Designing a minibinder against a TfoX/Sxy family protein

A histidine in one of the target's helices lay at the heart of this binding site, with a tryptophan on one side and a loop carrying a phenylalanine and a cysteine on the other. The target was a TfoX/Sxy family DNA transformation protein from Microbacteriaceae, possibly a single domain of it, and the binder was a 94-residue minibinder. Every structure here was computed, and every judgment about binding was drawn from those structures without any measurement.

Target sequence: MTCALAEVVNIGPRLAAGLRGIGIDDLEELRREGAMPVWERLRRVDSFDCVHSLLALEGAIQGVRWHLLPVERRTELADFARRRNS

Starting binder: MSIEERAEAIADRELDRFIGDRRESGLSKEEKVEIAYEILDKYDDDVDNVVSGDESLERILVNGDEFLKSLSVDEFDEIMRRLLRRIVRRRLAQ

Backbone model:
């Protein structure tokens, strides 16, 4: 499904601009690359090094608000982000 | 009035607006979760900039349901006011 970033759950104007800045232009591309690899590319922009943006990307891929992701998944993503931000 | 004093006053009013009539019922465990997520949903675009480095706010992102339910009303109020104050402070500085 090809959906404009502005129409995707969890993706507000700042995150959409960041994604477009690294060449991700729609939900299909985001799903294809995955939340973790995309977040690693985004984190080089200061405003996207928080675990919240990683949760937002994973939720967007799954089509749910980020706080509805299972706690196990959110914990896994937080551990990933912590290892990269150390 | 300083930017910090303005931010605090605005954050207090904003929190009262989110809580609404639920404060009179005593804020159940479930209501604390609902209110926190309503705030986070409204300010989703600001969250990255205000939660980093704050253990309690980061816990909300990862395991908010359990953490928020464990809070006393006073602890809940303090954490939510801190979140909103930071959001408002940043917006006023823009």
């Amino acid at each position: 499904m090809t959906c404009a970033l502005a129409e995707v759950v969890n993706i507000g104007p700042r995150l959409a601009a960041g994604l477009r800045g690294i060449g991700i232009d729609d939900l299909e591309e985001l799903r294809r690359e995955g939340a973790m690899p995309v977040w690693e590319r985004l984190r080089r922009v200061d405003s996207f090094d928080c675990v919240h943006s990683l949760l937002a990307l994973e939720g967007a891929i799954q089509g749910v608000r980020w706080h509805l992701l299972p706690v196990e998944r959110r914990t896994e993503l937080a551990d990933f982000a912590r290892r990269r931000n150390s | 009035m300083s930017i910090e004093e303005r931010a605090e006053a605005i954050a207090d009013r904003e929190l009262d607006r989110f809580i609404g009539d639920r404060r009179e019922s005593g804020l159940s465990k479930e209501e604390k979760v609902e209110i926190a997520y309503e705030i986070l949903d409204k300010y989703d675009d600001d969250v990255d900039n205000v939660v980093s480095g704050d253990e309690s706010l980061e816990r909300i992102l990862v395991n908010g349901d359990e953490f928020l339910k464990s809070l006393s009303v006073d602890e809940f109020d303090e954490i939510m006011r801190r979140l909103l104050r930071r959001i408002v402070r940043r917006r006023l500085a823009q």

The binder approached the site through helix 3, the loop after it, and helix 4 with the residue just beyond. Helix 3 faced the target's R65, W66 and H67, the loop reached the target's R14, H52 and S53, and helix 4 ran from the target's H52 toward R74 and A78. A script chose the mutations, and each variant was compared with the parent sequence, meaning the best design up to that point. Mutations always refer to the binder. Both chains have residues in the forties, so those need particular care.

1. Y37L and D45E together were predicted to impair binding. In helix 3, leucine still touched the target's H67, as the tyrosine had. In the loop, D45 had rested against the target's R14 and hydrogen bonded to its backbone, whereas the longer glutamate lay against the target's G12 and P13 without that bond. Hydrogen bonds from binder D41 to target H67 and from binder D44 to target W66 also disappeared. The extra methylene may have misplaced the carboxylate, though Y37L could share the blame.

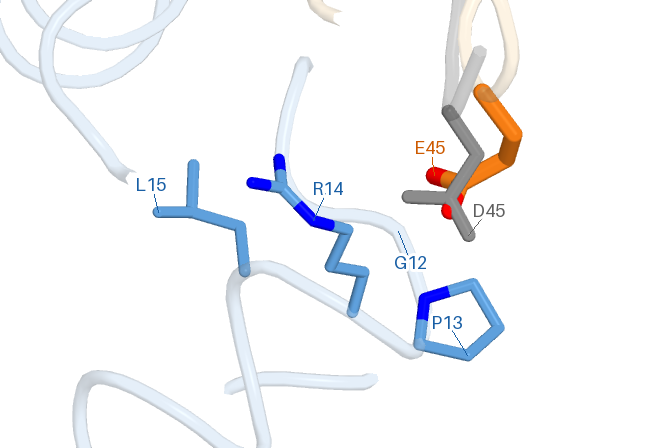
D45E beside target G12, P13, R14 and L15, with the old side chain in gray, the new one in orange and the target's residues in blue. The close-ups each come from a single predicted structure, whose polar contacts are dashed; the text follows the consensus of the predictions, so the two can differ.

2. The pair D45N and L61R was predicted to destabilize the complex severely. No reliable binding position emerged, so there were no new contacts to read. Asparagine removed the charge from the loop residue that met the target's R14 backbone. Arginine put a charge into helix 4 where L61 had nestled against the rings of the target's H52 and W66. Either change could plausibly have been costly.

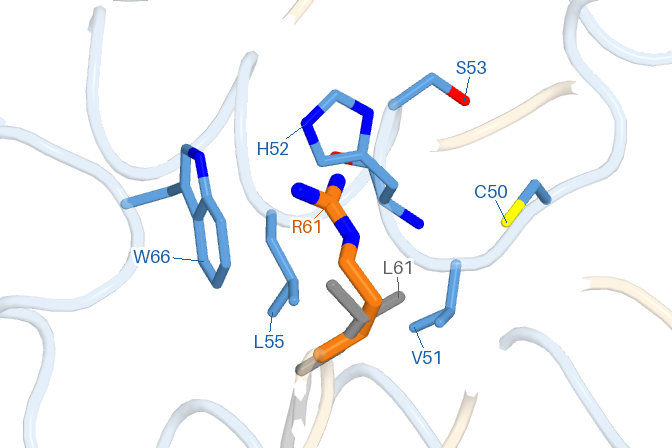
L61R, with the variant laid onto the earlier design's pose, near target V51, H52, L55 and W66.

3. With D45N and V62I, the modelled interface deteriorated sharply, and again the binder could not be placed with confidence. V62, in helix 4, had touched the target's T75 and A78 and made a backbone hydrogen bond to its R74. Isoleucine added only one carbon there. The recurrence of D45N cast suspicion on the loss of the aspartate, although that mutation was never tested alone.

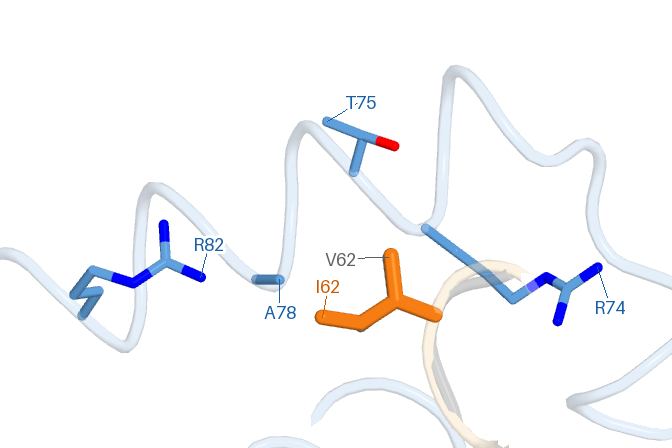
V62I alongside target R74, T75, A78 and R82.

4. V47L and D48F, neighbors in the loop, were predicted to improve binding. Leucine kept the valine's contact with the target's H52. Phenylalanine gave up the aspartate's hydrogen bonds to the target's H52 and S53 backbone, but spread across the target's L15, S47, F48, C50, H52 and S53. Binder N49 gained a hydrogen bond to target D49, while binder V62 lost touch with target A78. A broad ring probably suited this partly hydrophobic patch better than a carboxylate, which is costly to strip of water. Both mutations entered the parent sequence.

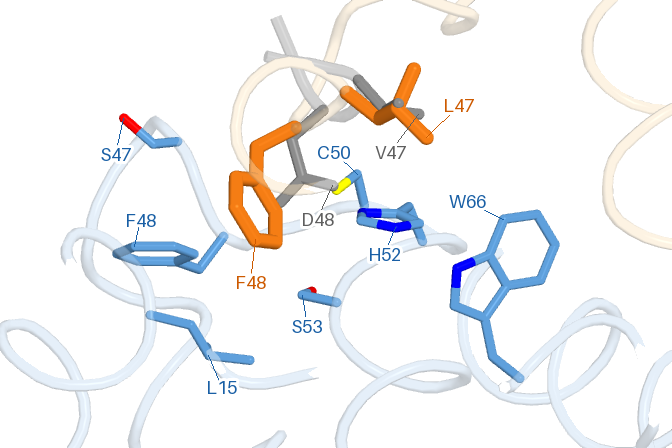
D48F and V47L among target L15, S47, F48, C50, H52, S53 and W66.

5. Combining D41E with V62L was predicted to be very harmful. In helix 3, glutamate preserved the aspartate's salt bridge to the target's R65 and its hydrogen bond to H67. In helix 4, leucine reached the target's A78 but lost the valine's contact with T75 and its backbone hydrogen bond to R74. Position 62 may have had little room for a larger side chain, but these modest shifts did not fully explain so large a penalty.

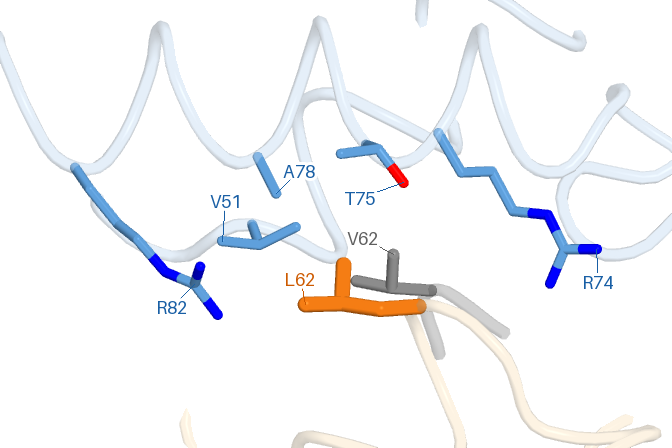
V62L near target V51, R74, T75, A78 and R82.

6. L47R and R90Y were predicted to impair binding greatly. The loop leucine had leaned on the target's H52, while arginine only grazed the target's S47. R90, in helix 6, had been close to the like charge of the target's R14, and tyrosine made no lasting contact. Elsewhere, new contacts formed with the target's W66 and V51, but binder F48 left target L15, and the hydrogen bonds from binder D41 to target H67 and from binder D44 to target W66 broke. Any relief from charge repulsion was apparently outweighed by this rearrangement.

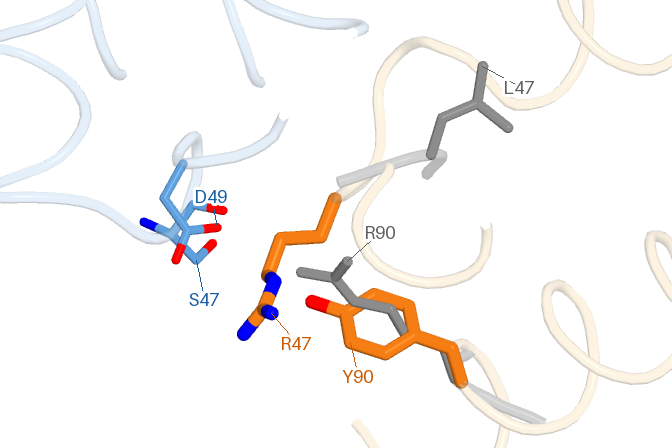
L47R and R90Y, with the old binder laid onto the new pose and target S47 and D49 drawn.

7. The modelled interface deteriorated drastically with D45L and N63M, which yielded no trustworthy docked arrangement. D45 had lain against the target's G12 and R14, hydrogen bonding to R14 through both side chain and backbone. N63, in the loop after helix 4, had touched the target's V71. Leucine is close to aspartate in shape but its side chain cannot accept a hydrogen bond, a likely liability here, although the methionine's part remained unknown.

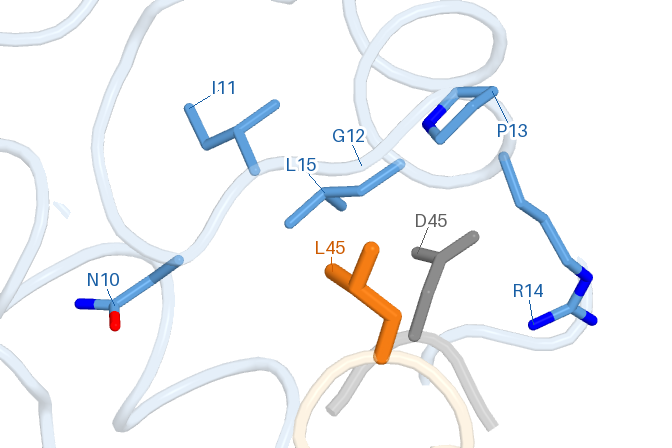
D45L beside the target stretch from N10 to L15.

8. D41R with F48L was predicted to destabilize the complex substantially. Reversing the charge in helix 3 removed the salt bridge to the target's R65 and the hydrogen bond to its H67, leaving only a glancing contact between arginines. In the loop, leucine touched the target's R14, L15, F48 and S53 but missed S47, C50 and H52. Both charge pairing and surface coverage suffered, and either could have driven the result.

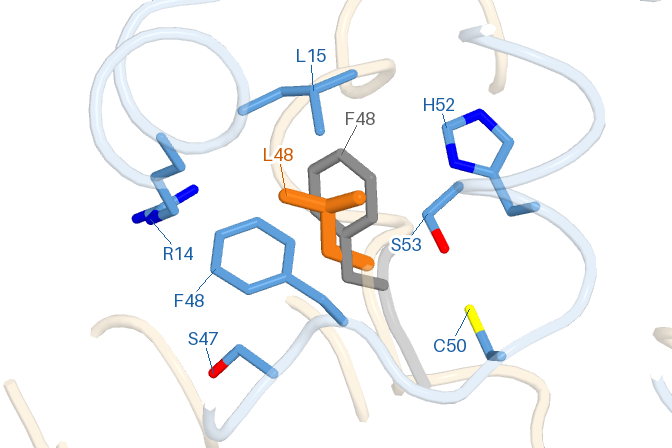
F48L among target R14, L15, S47, F48, C50, H52 and S53.

9. The loop mutations F48N and N49P were predicted to be harmful. Asparagine hydrogen bonded to the backbone of the target's S47 and C50 and still touched its F48 and C50, but it lost the ring's contacts with L15, H52 and S53. Proline met the target's R14, giving up the hydrogen bonds that binder N49 had made to the target's D49 and D46 backbone. Binder V62 regained target A78. The new polar bonds seemed insufficient to repay what had been lost.

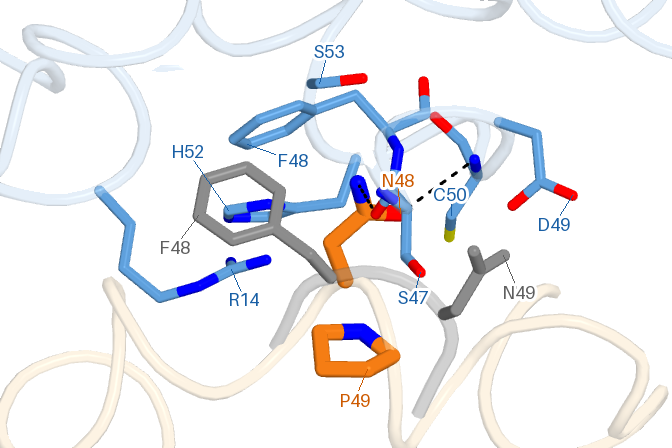
F48N and N49P near target R14, S47, F48, D49, C50, H52 and S53.

10. D45Q and E58Q brought a large predicted loss of binding. The loop glutamine hydrogen bonded to the backbone of the target's G12 and abandoned R14. In helix 4, position 58 exchanged a salt bridge with the target's R82 for a contact with V51. Binder V62 reached target A78, but binder L40 slipped off target W66 and binder F48 off target S47 and C50. Removing negative charges near target arginines may have loosened the whole arrangement.

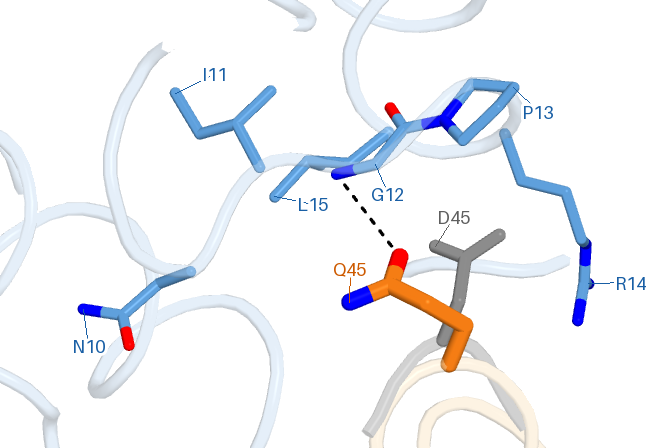
D45Q next to target N10, I11, G12, P13, R14 and L15.

11. D44N and L61Y were predicted to stabilize the complex. In the loop, asparagine lost the aspartate's salt bridge with the target's R65, kept a hydrogen bond to W66, bonded to H52 through its own backbone and reached the backbone of N10. In helix 4, tyrosine retained the leucine's contacts with the target's H52, W66 and R74, extended to V51 and L55, and hydrogen bonded to H52. Binder N49 gained a bond to the target's S47 backbone, while binder V62 lost its bond to target R74. A ring tipped with a hydroxyl seemed well matched to a hydrophobic patch containing a histidine. The pair was carried forward.

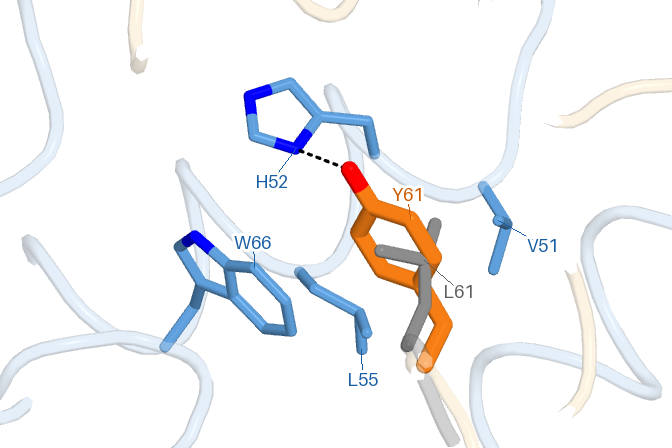
L61Y against target V51, H52, L55 and W66.

12. With L40M and K42F, both in helix 3, the modelled interface improved. Methionine rested on the target's W66, as leucine had, and neither lysine nor phenylalanine at position 42 made a persistent contact with the target. The contacts therefore did not explain the gain. The flexible methionine may have fitted the indole ring better, or the phenylalanine may have acted within the binder. Both joined the parent sequence.

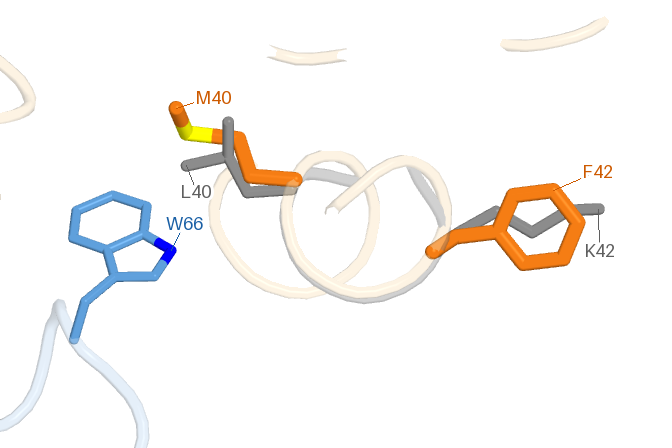
L40M and K42F, shown with target W66.

13. F48L paired with D65K was predicted to impair binding severely. The loop leucine made a backbone hydrogen bond to the target's S53 but, as in variant 8, missed the target's S47, C50 and H52. In helix 5, D65 had only brushed the target's R74, and lysine made no regular contact. Binder N49 also lost its bond to the target's S47 backbone, and binder R90 came close to the like charge of target R14. The repeated pattern suggested that leucine was too small to stand in for the ring.

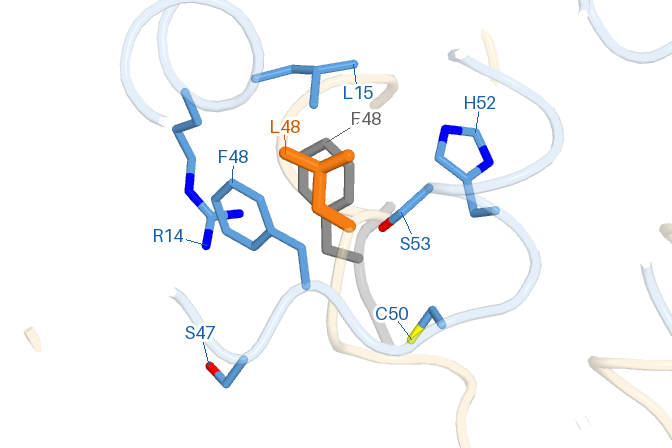
F48L with target R14, L15, S47, F48, C50, H52 and S53 around it.

14. Y37T and N49R were predicted to be highly destabilizing, and the binder found no dependable placement. Threonine removed the helix 3 ring that had lain against the target's H67. Arginine replaced a compact loop residue that had touched the target's C50 and hydrogen bonded to its D49 and S47 backbone. An arginine near an aspartate can look attractive, but its length may have been hard to accommodate. The two effects could not be separated.

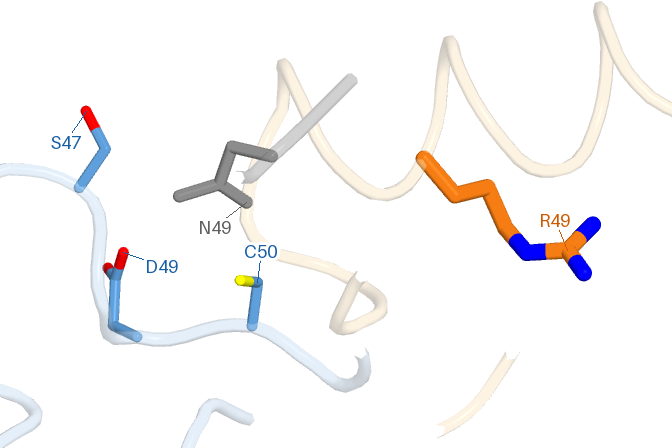
N49R, with the variant laid onto the earlier design's pose, beside target S47, D49 and C50.

15. Under M40F and F48P, the modelled interface deteriorated so far that no credible complex remained. Phenylalanine put a rigid ring in helix 3 where methionine had met the target's W66. Proline removed the side chain that had spanned the target surface from R14 and L15 to H52 and S53, and it would also restrict the loop's backbone. The lost ring was a likely cause, perhaps compounded by crowding at position 40.

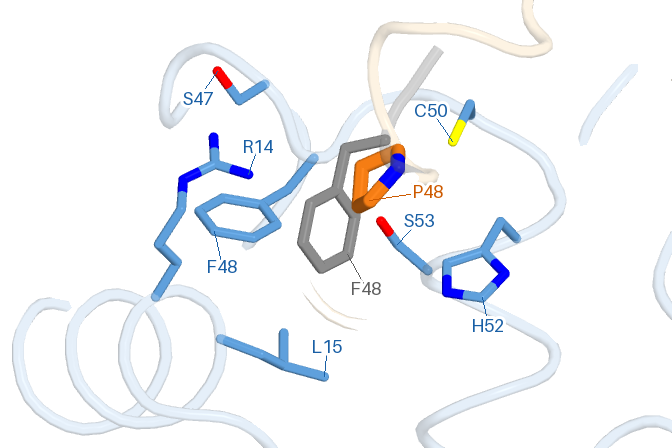
F48P near target R14, L15, S47, F48, C50, H52 and S53.

16. L47Y and Y61L were predicted to do serious harm. The loop tyrosine failed to keep the leucine's contact with the target's H52. In helix 4, leucine still touched the target's V51, H52, L55 and W66 and made a backbone bond to R74, but the hydrogen bond to H52 was gone. So was the bond from binder N44 to that histidine. Binder F48 shifted from the target's R14 and S47 toward A56, and binder D45 gained target L15. Weaker engagement of the histidine from several sides offered a plausible explanation.

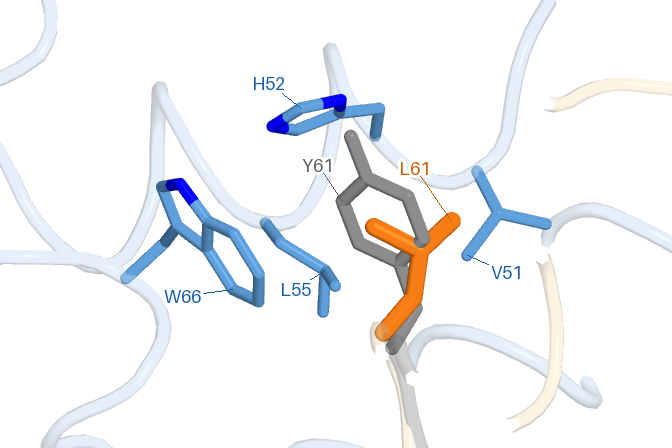
Y61L facing target V51, H52, L55 and W66.

17. Y37K together with F48N was predicted to weaken binding considerably. Lysine in helix 3 lost the tyrosine's contact with the target's H67. The loop asparagine hydrogen bonded to the target's S53 and touched its L15 and F48, but left R14, S47, C50 and H52. Binder N49 let go of target D49 and C50, and binder D41 lost its packing against target R65, although binder V51 reached target C50. As in variant 9, hydrogen bonds at position 48 did not appear to replace aromatic coverage.

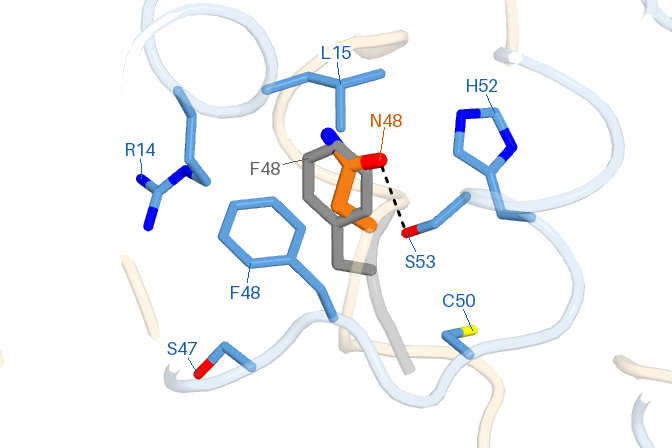
F48N amid target R14, L15, S47, F48, C50, H52 and S53.

18. The helix 4 mutations I60V and Y61Q were predicted to destabilize the complex strongly. I60 had only skimmed the target's W66 and R74, and valine made no consistent contact. Glutamine kept a hydrogen bond to the target's H52, touched H52 and W66 and made a backbone bond to R74, yet it lost V51 and L55. Binder N49 lost its bond to the target's S47 backbone. The hydrogen bond to the histidine seemed inadequate without the ring's bulk, though I60V may also have disturbed the binder's own packing.

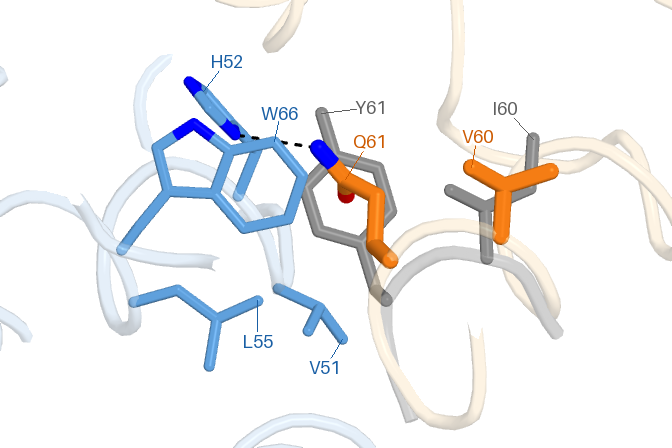
Y61Q and I60V near target V51, H52, L55 and W66.

19. For I60D with Y61F, the modelled interface deteriorated markedly. Aspartate lost the isoleucine's faint contacts with the target's W66 and R74. Phenylalanine stayed against the target's H52, L55 and W66, but lacked the hydrogen bond to H52 and the contact with V51. Binder F48 also drew away from target R14. This was consistent with a role for the tyrosine hydroxyl, although a charge at a formerly hydrophobic position in helix 4 could have been damaging by itself.

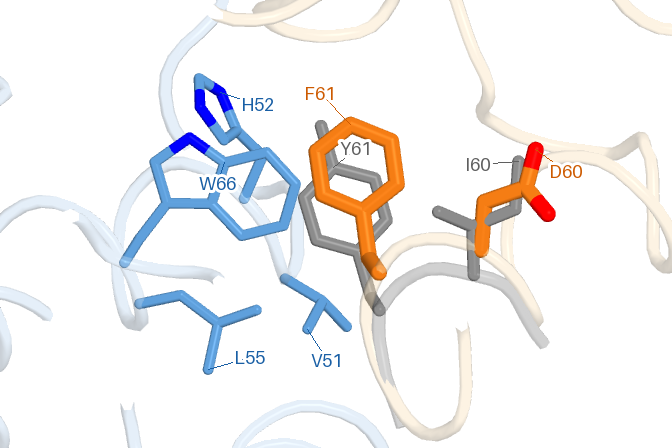
Y61F and I60D beside target V51, H52, L55 and W66.

The best design overall was variant 12, which carried L40M, K42F, D44N, V47L, D48F and L61Y. It was predicted to bind far better than the starting design, and its interface was modelled with confidence.

Final binder: MSIEERAEAIADRELDRFIGDRRESGLSKEEKVEIAYEIMDFYNDDLFNVVSGDESLERIYVNGDEFLKSLSVDEFDEIMRRLLRRIVRRRLAQ

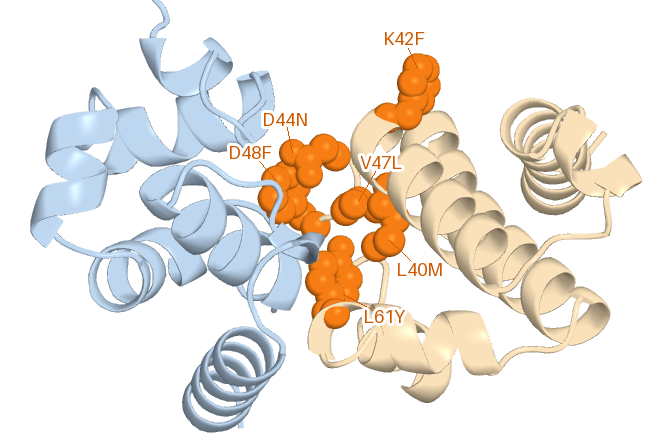
The whole final complex, with the target in pale blue, the binder in pale orange and the side chains that differ from the start as orange spheres.

The predictions favored surrounding the target's H52 with aromatic and hydrophobic side chains. Binder position 48 did best as a phenylalanine covering the patch around the target's L15, F48 and C50. Position 61 did best as a tyrosine, lying against the target's V51, L55 and W66 while hydrogen bonding to H52. Binder L47 and N44 completed the contacts with that histidine, and binder M40 lay against the target's W66. Because mutations came in pairs, these preferences remained inferences.

Around that center, the models favored short polar residues on the binder: D45 at the backbone of the target's R14 and L15, D41 at the target's R65 and H67, and N49 at the target's S47 and D49. They also favored keeping binder Y37 against target H67 and binder V62 against target T75. The changes to avoid, on these predictions, were replacing D45 even with a close relative, giving up phenylalanine at 48 or tyrosine at 61, enlarging position 62, and putting arginine at 41, 47, 49 or 61.